Design review of a minibinder against a hemerythrin-like protein

The target was a bacterial hemerythrin-like domain-containing protein, possibly one domain of a longer chain. The modelled site covered a loop near its N-terminal end, the helical residues on either side, and the end of a helix from further along the sequence.

Target sequence: MQPIEPLMREHRLILRMVELMRRELERLRSNVAVDPEFAFVDPAFIDLAVDFLRTYADRCHHGKEEELLFAALAGRDLQSDLKKLLEELIEEHERAREYTRELIRAKEAYLREEKEAVNRVLCYLDKLTAMYPKHIIKEDQHFFIPLMEYFSPEEKEALLAQMWDFDRQLIHERYEEVVAGVENRRACRL

Starting binder, 64 residues: SFSRYLEDLAREFAREHGIPEEDVFDLAQMFADFFLELRERNPGKDYRDITVDDVRDFYFERNQ

Folding the sequences together gives this model.
């Protein structure tokens, strides 16, 4: 098994969530087009989508890309095209983090009944749903496959094992963060 | 706002009929579509005059 196969499989699930987000975007756009007063956000869905993007797409998937795959490229003499793609992909990961944070803020503004909140939710749903499919195509079709020529069979096997170990640790890290978050919020009640 | 009114109406309806909380949003969208139909037929009607009873008849008609 190539070390990029788990990453490409994860892309399939990410695209399924992005399609759900796109349907929410379309529902909101349709309602706004009919009458802005009929436009209302589904905050529970936004929370679920944001949790997916921060945990599955970012901490898990981008974490393996950045901490394992991209780190393994350090010191290698990449072709200029691949070096450019690497820089673009890293920037796009940061942009996805920014858009996801802004989507949360837009949802919170919506719950506070701020005037422009629905438009901000539309804006960041649009940015995220436009960005992720293009990002994934760039990785699947133009970056991952050529990149595999830079690794020996032994290096590929080690990288794949590191990705499996990363996955095995992630559930423990996630729930340590959940528990610590609750402890911190309750400790700050003074 | 009308969005808040719809959500509250849908939540009240769901509570009365044992509809799970995760379905409240779909109800709110259904009621929004219903209010659009009513407004087309009765321009100037205030949506705040519509009650849970009004939407109950609409809901059961559409979900027969």
């Amino acid at each position: 098994m190539q070390p990029i196969e788990p990453l490409m499989r994860e892309h399939r699930l990410i695209l399924r969530m992005v399609e759900l987000m796109r349907r929410e975007l379309e529902r909101l756009r349709s309602n706004v087009a009919v009458d802005p007063e009929f436009a209302f956000v589904d905050p529970a869905f936004i929370d679920l989508a944001v949790d997916f993007l921060r945990t599955y797409a970012d901490r898990c998937h981008h974490g393996k890309e950045e901490e394992l795959l991209f780190a393994a490229l350090a010191g290698r003499d990449l072709q200029s095209d691949l070096k450019k793609l690497l820089e673009e992909l890293i920037e796009e990961h940061e942009r996805a983090r920014e858009y996801t944070r802004e989507l949360i803020r837009a949802k919170e503004a919506y719950l506070r009944e701020e005037k422009e909140a629905v438009n901000r939710v539309l804006c960041y749903l649009d940015k995220l749903t436009a960005m992720y499919p293009k990002h994934i195509i760039k990785e699947d079709q133009h970056f991952f496959i050529p990149l595999m020529e830079y690794f020996s069979p032994e290096e590929k096997e080690a990288l794949l094992a590191q990705m499996w170990d990363f996955d095995r640790q992630l559930i423990h890290e996630r729930y340590e963060e959940v528990v610590a978050g609750v402890e911190n919020r309750r400790a700050c009640r003074l | 706002s009308f969005s808040r009114y719809l959500e509250d109406l849908a939540r009240e309806f769901a509570r009365e009929h044992g509809i799970p909380e995760e379905d409240v949003f779909d109800l709110a969208q259904m009621f929004a579509d219903f209010f659009l139909e009513l407004r087309e037929r009765n321009p100037g009607k205030d949506y705040r005059d519509i009650t849970v009873d009004d939407v109950r008849d609409f809901y059961f008609e559409r979900n027969q």

All structures and binding outcomes here were computed from models of the interface, not measured. Each mutant was made from the best design at that point, called the template, and was compared with it. Edits always refer to binder positions.

1. S3R ranked worse than the starting design. It replaced a small serine in the binder's first helix with a long, positively charged arginine. Neither design could be placed reliably on the target, so there were no trustworthy contacts to explain the drop. The starting design remained the template.

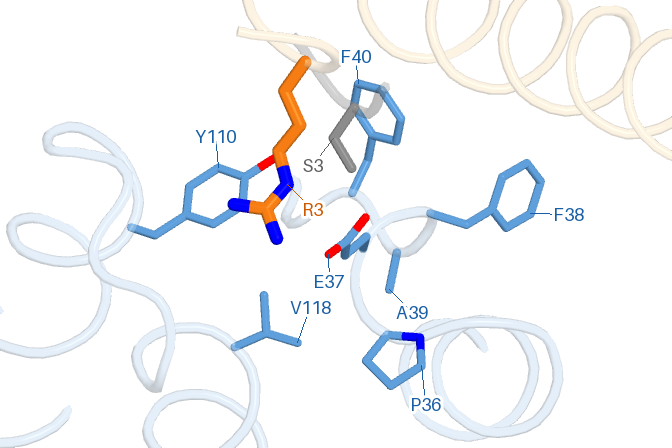
The S3R edit near target Glu37, Phe40 and Tyr110, with the old side chain in gray, the new one in orange and target residues in blue. In every panel, a dashed line is a polar contact in that particular model; the discussion ignores those that don't recur across predictions.

2. F25R was predicted to be harmful. In the binder's second helix, it traded an aromatic ring for a charged group that is costly to bury. That could have removed a useful nonpolar surface, but the binding geometry was uncertain both before and after. The edit was dropped.

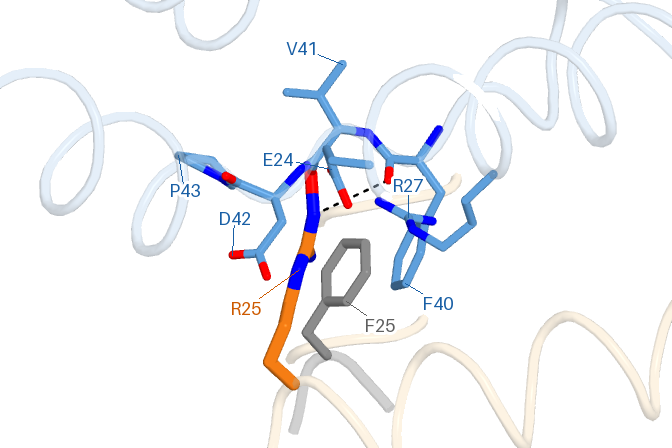
The F25R edit, with target Arg27, Phe40, Val41 and Asp42.

3. With F2E+E7L, predicted binding was reduced. Both edits lay in the first helix, one replacing a hydrophobic residue with an acid and the other doing the reverse. The mutant, like the template, had no well-defined position on the target, and the two effects could not be separated. Neither edit was kept.

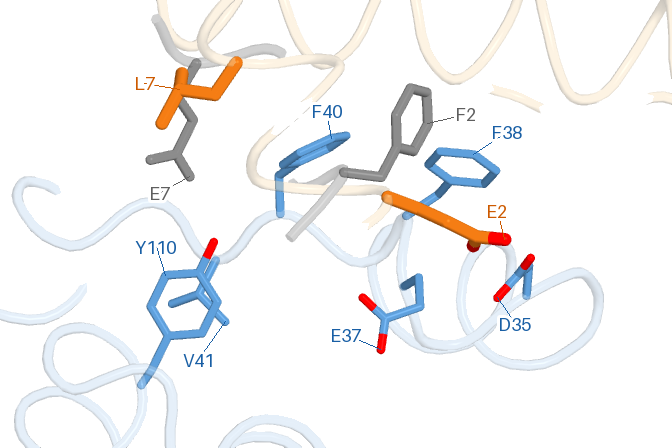
The F2E+E7L edits, with target Glu37, Phe38, Phe40 and Tyr110.

4. S3F+L6F was expected to hurt binding. It set two phenylalanines about a turn apart on the first helix, close to the binder's existing Phe2. The added aromatic surface did not bring a dependable model of the complex, which left the cause unknown. The template stayed as it was.

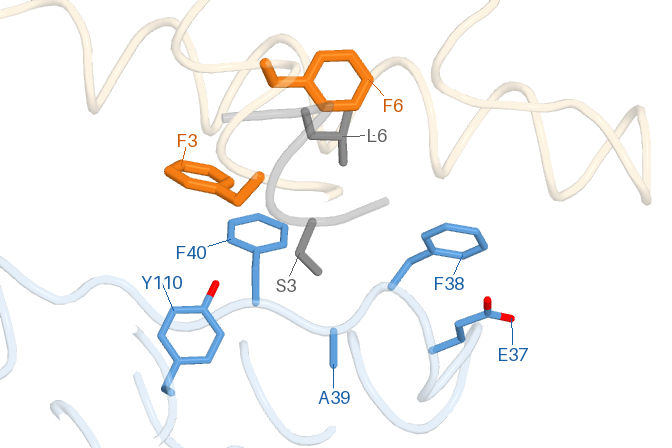
The S3F+L6F edits, with target Phe38, Phe40 and Tyr110.

5. F25L ranked below the template and was set aside. Leucine kept this second-helix position hydrophobic but gave up the broad, flat ring. Since arginine had also lost ground here, the size or shape of the binder's Phe25 may have mattered, although the placement of these designs was too uncertain to confirm it.

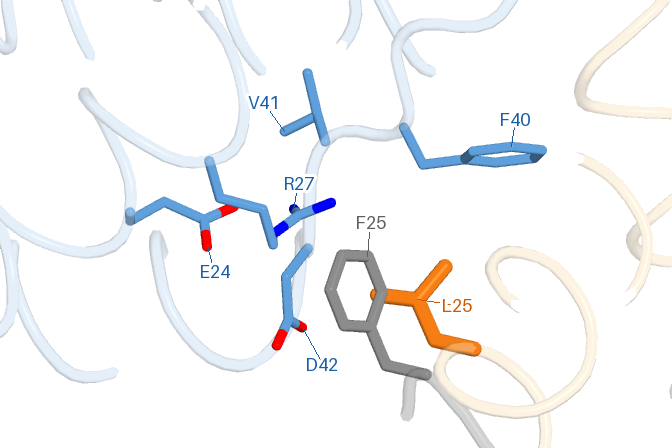
The F25L edit, with target Arg27, Phe40, Val41 and Asp42.

6. S1H reduced predicted binding. An imidazole ring replaced the small hydroxyl group in the loop at the binder's N-terminus. With no credible bound arrangement for either version, contacts could not account for the result, and Ser1 was retained.

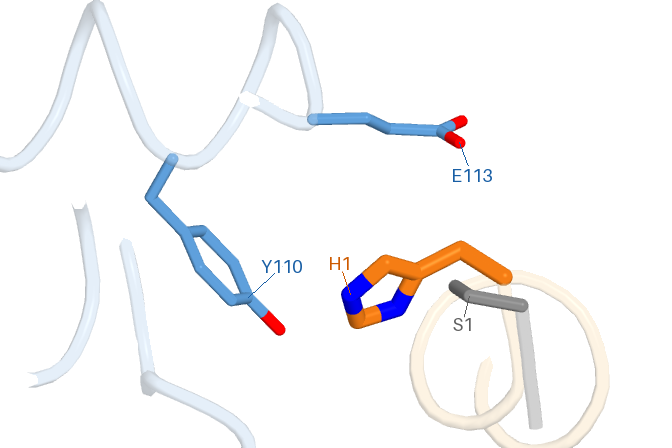
The S1H edit, with target Tyr110 and Glu113.

7. F2A+A32G improved predicted binding, and a defined interface appeared where the template had none. The binder's Ala2 lay against target Glu37 and Phe38, and its backbone hydrogen-bonded to Glu37, including to that residue's backbone. Gly32, in the binder's second helix, only grazed target Phe38 and Phe40. Removing the bulky Phe2 may have let the first helix approach the target loop, but this mutant alone could not assign the gain to either edit. Both were carried forward in the new template.

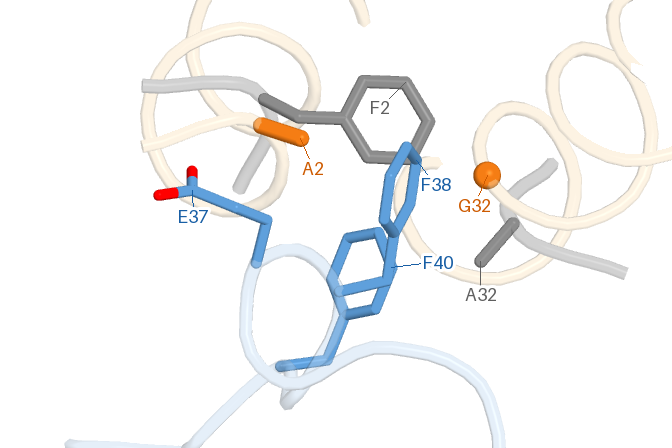
The F2A+A32G edits, with target Glu37, Phe38 and Phe40.

8. S1K ranked far worse than the new template. The binder's Ser1 had hydrogen-bonded to target Glu113 through both its backbone and its side chain, whereas the lysine mutant could no longer be placed with confidence. Lysine might seem a natural partner for glutamate, but the result suggested that serine's short reach and hydrogen-bond geometry mattered more than opposite charge. The edit was discarded.

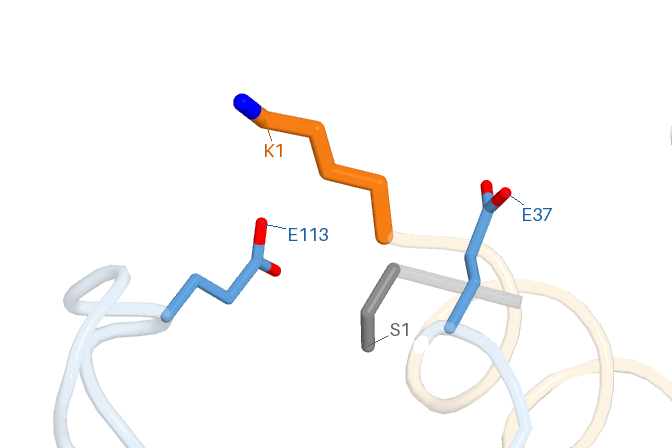
The S1K edit, with target Glu37 and Glu113.

9. S1K+L36K was predicted to be very harmful. In the template, Ser1 had bonded to target Glu113, and Leu36 in the second helix had rested against target Val34 and Phe38. With lysine at both positions, the modelled complex became unreliable. A charge would plausibly suit that nonpolar patch poorly, but S1K had caused a large drop alone, so the cost of L36K remained unknown. Neither edit went forward.

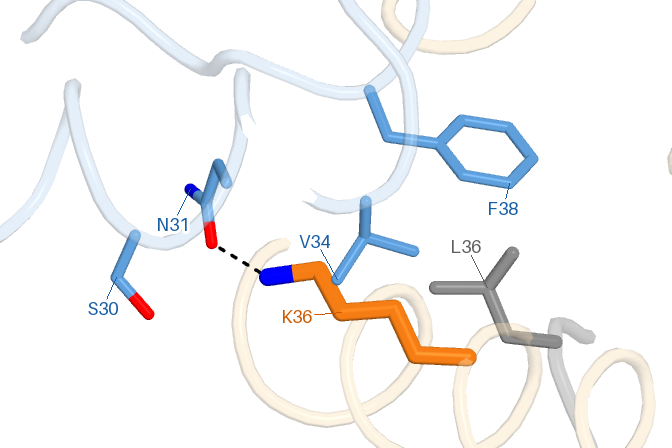
The L36K edit, with target Asn31, Val34 and Phe38.

10. For S1H+R39M, predicted binding was sharply reduced. The pair removed both the serine hydroxyl that had bonded to target Glu113 and the second-helix arginine that had formed a salt bridge with target Asp35. Uncharged methionine could not replace that bridge, and no dependable interface remained. Either loss could have contributed, especially as S1H had already ranked worse in the starting design. The template was unchanged.

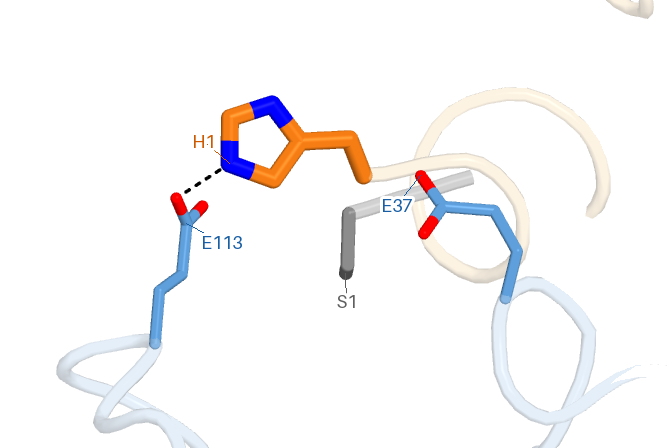
The S1H edit, with target Glu37 and Glu113.

11. R4E was expected to hurt and was not kept. Arg4, in the binder's first helix, had lain against target Tyr110, Leu111 and Glu113. After the charge reversal, the binder's position became uncertain. Repulsion from target Glu113 was a likely reason, perhaps along with the loss of packing from arginine's longer side chain.

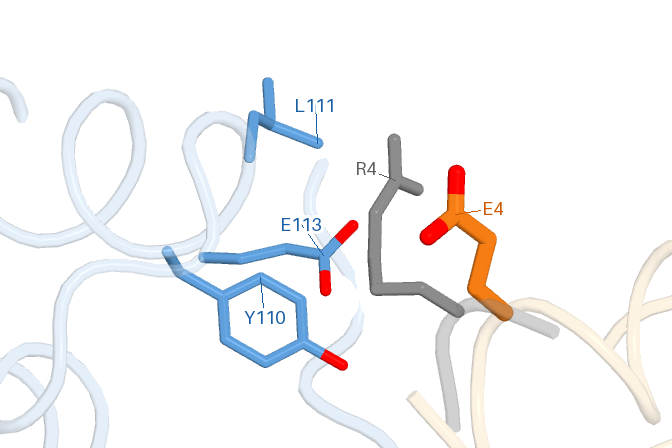
The R4E edit, with target Tyr110, Leu111 and Glu113.

12. A28Y ranked far worse. The methyl group of Ala28, on the binder's second helix, had sat against target Phe40, and the tyrosine mutant had no clear way of docking. There was probably too little room for a large ring between the helix and that phenylalanine. Alanine stayed in the template.

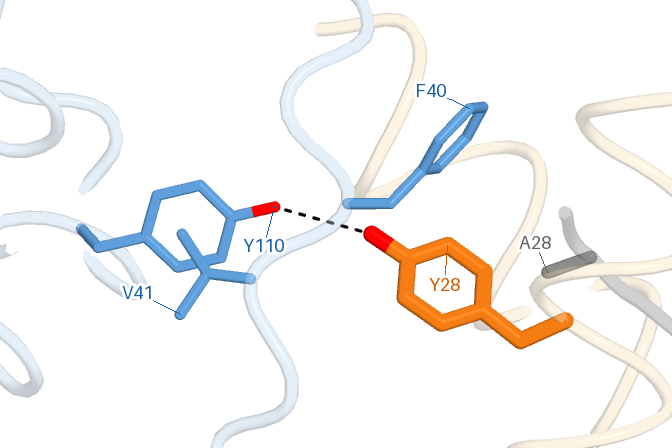
The A28Y edit, with target Phe40, Val41 and Tyr110.

13. S3R was predicted to be helpful and entered the template. The binder's Ser3 had touched target Phe40 and hydrogen-bonded to the target backbone at Glu37, Ala39 and Phe40. Arg3 instead lay against target Phe40 and Tyr110 and hydrogen-bonded to the latter. Elsewhere, binder Arg4 gained a salt bridge with target Glu113, and binder Gln29 gained hydrogen bonds to the backbone of target Phe38 and Phe40. These gains apparently outweighed the losses, which included backbone hydrogen bonds from binder Ser1 to target Glu113 and from binder Ala2 to target Glu37. The same edit had ranked worse in mutant 1, so its value depended on the F2A+A32G background.

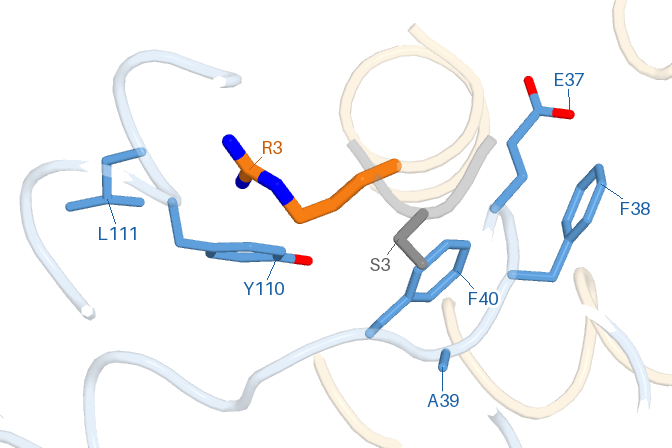
The S3R edit, with target Glu37, Phe40, Tyr110 and Leu111.

14. G32A ranked better and was carried forward. The binder's Gly32 had only brushed target Phe38, while the restored alanine fitted against both Phe38 and Phe40. Its methyl group probably filled a small gap, and alanine also favors a helix more than glycine does. Binder Ala28 regained contact with target Phe40, and binder Arg3 added a salt bridge to target Glu113 and a hydrogen bond to the backbone of target Leu111. This design differed from the lower-ranked mutant 1 only by F2A, which isolated that edit as helpful, at least alongside Arg3.

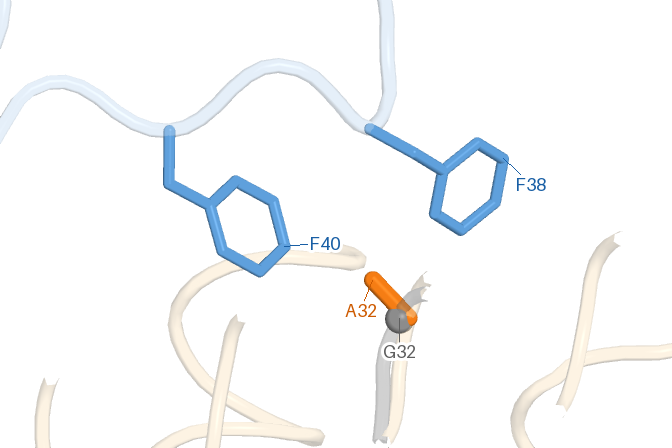
The G32A edit, with target Phe38 and Phe40.

15. With R3Y+L6Y, predicted binding was improved. The binder's Tyr3 gave up arginine's polar links to target Leu111 and Glu113, but kept the contacts with Phe40 and Tyr110 and also reached Pro43. Binder Leu6 had touched target Phe38 and Phe40, whereas Tyr6 met only Phe40, which binder Ala2 now touched as well. Aromatic packing around these target rings may have more than repaid the lost salt bridge, though neither edit was tested alone. Phenylalanines at the same positions had ranked worse in mutant 4, but they lacked the hydroxyls and sat beside the binder's original Phe2. The double mutant became the template.

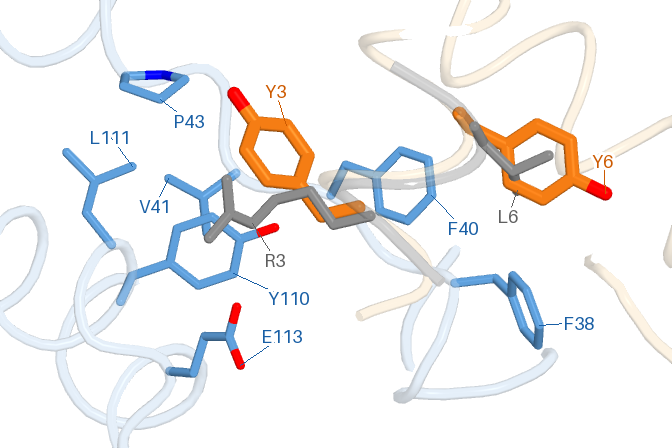
The R3Y+L6Y edits, with target Phe38, Phe40, Pro43 and Tyr110.

16. F35Y was expected to hurt greatly. Like the phenylalanine before it, Tyr35 in the binder's second helix leaned on target Phe38, and it added a hydrogen bond to target Asp35. Binder Tyr3, Tyr6 and Leu36 gained contacts with target Leu111, Phe38 and Asn31, respectively. However, binder Ala2 lost target Phe40, and binder Phe25 lost target Arg27 and Val41. The hydroxyl may have shifted the binder or been costly to remove from water, but the contacts did not clearly explain so large a drop. The edit was rejected.

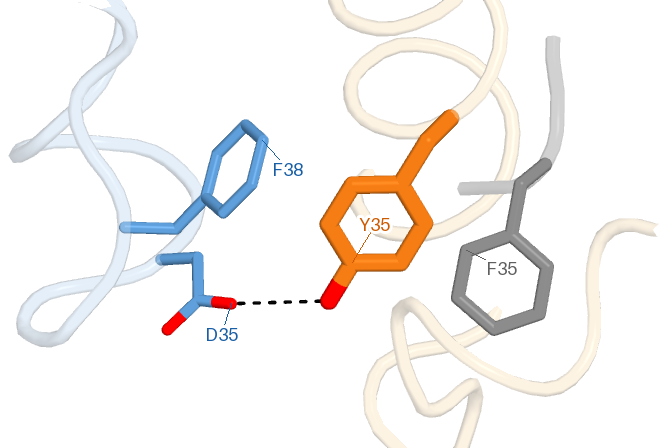
The F35Y edit, with target Asp35 and Phe38.

The best design overall was mutant 15, which carried F2A+S3Y+L6Y relative to the start, position 32 having returned to alanine. It ranked far better than the starting design, and its interface was predicted with confidence.

Final binder sequence: SAYRYYEDLAREFAREHGIPEEDVFDLAQMFADFFLELRERNPGKDYRDITVDDVRDFYFERNQ

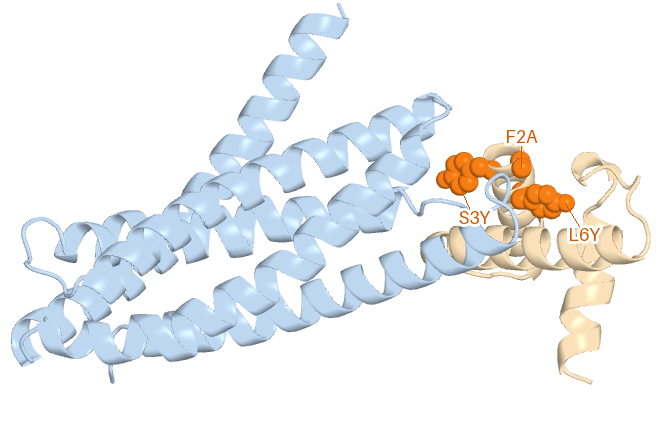
The whole final complex, with the target in pale blue, the binder in pale orange and the side chains that differ from the start as orange spheres.

The predictions favored a binder that enclosed target Phe38 and Phe40 with a mix of small and large side chains. Alanine suited binder positions 2, 28 and 32, directly against those rings. Tyrosines at 3 and 6 were favored as a pair, both meeting target Phe40, with Tyr3 extending to target Pro43 and Tyr110. Binder Phe25 covered target Arg27 and the stretch from Phe40 to Asp42, while binder Phe35, Leu36 and Tyr47 gathered around target Phe38. Around this core, the models favored a short polar Ser1 and a positive Arg4 facing target Glu113, and a positive Arg39 facing target Asp35. Binder Gln29 hydrogen-bonded to target Arg27, Asn31 and the loop backbone, although it, like Tyr47, was never varied.

The predictions argued against lysine or histidine at binder position 1, phenylalanine at 2, an acid at 4, arginine or leucine at 25, a large ring at 28, glycine at 32 and an added hydroxyl at 35. The evidence against L36K and R39M was weaker, because each came with an unfavorable edit at position 1. Overall, they favored a close fit around the target's two loop phenylalanines, and an extra charge or hydrogen bond was no guarantee of better predicted binding.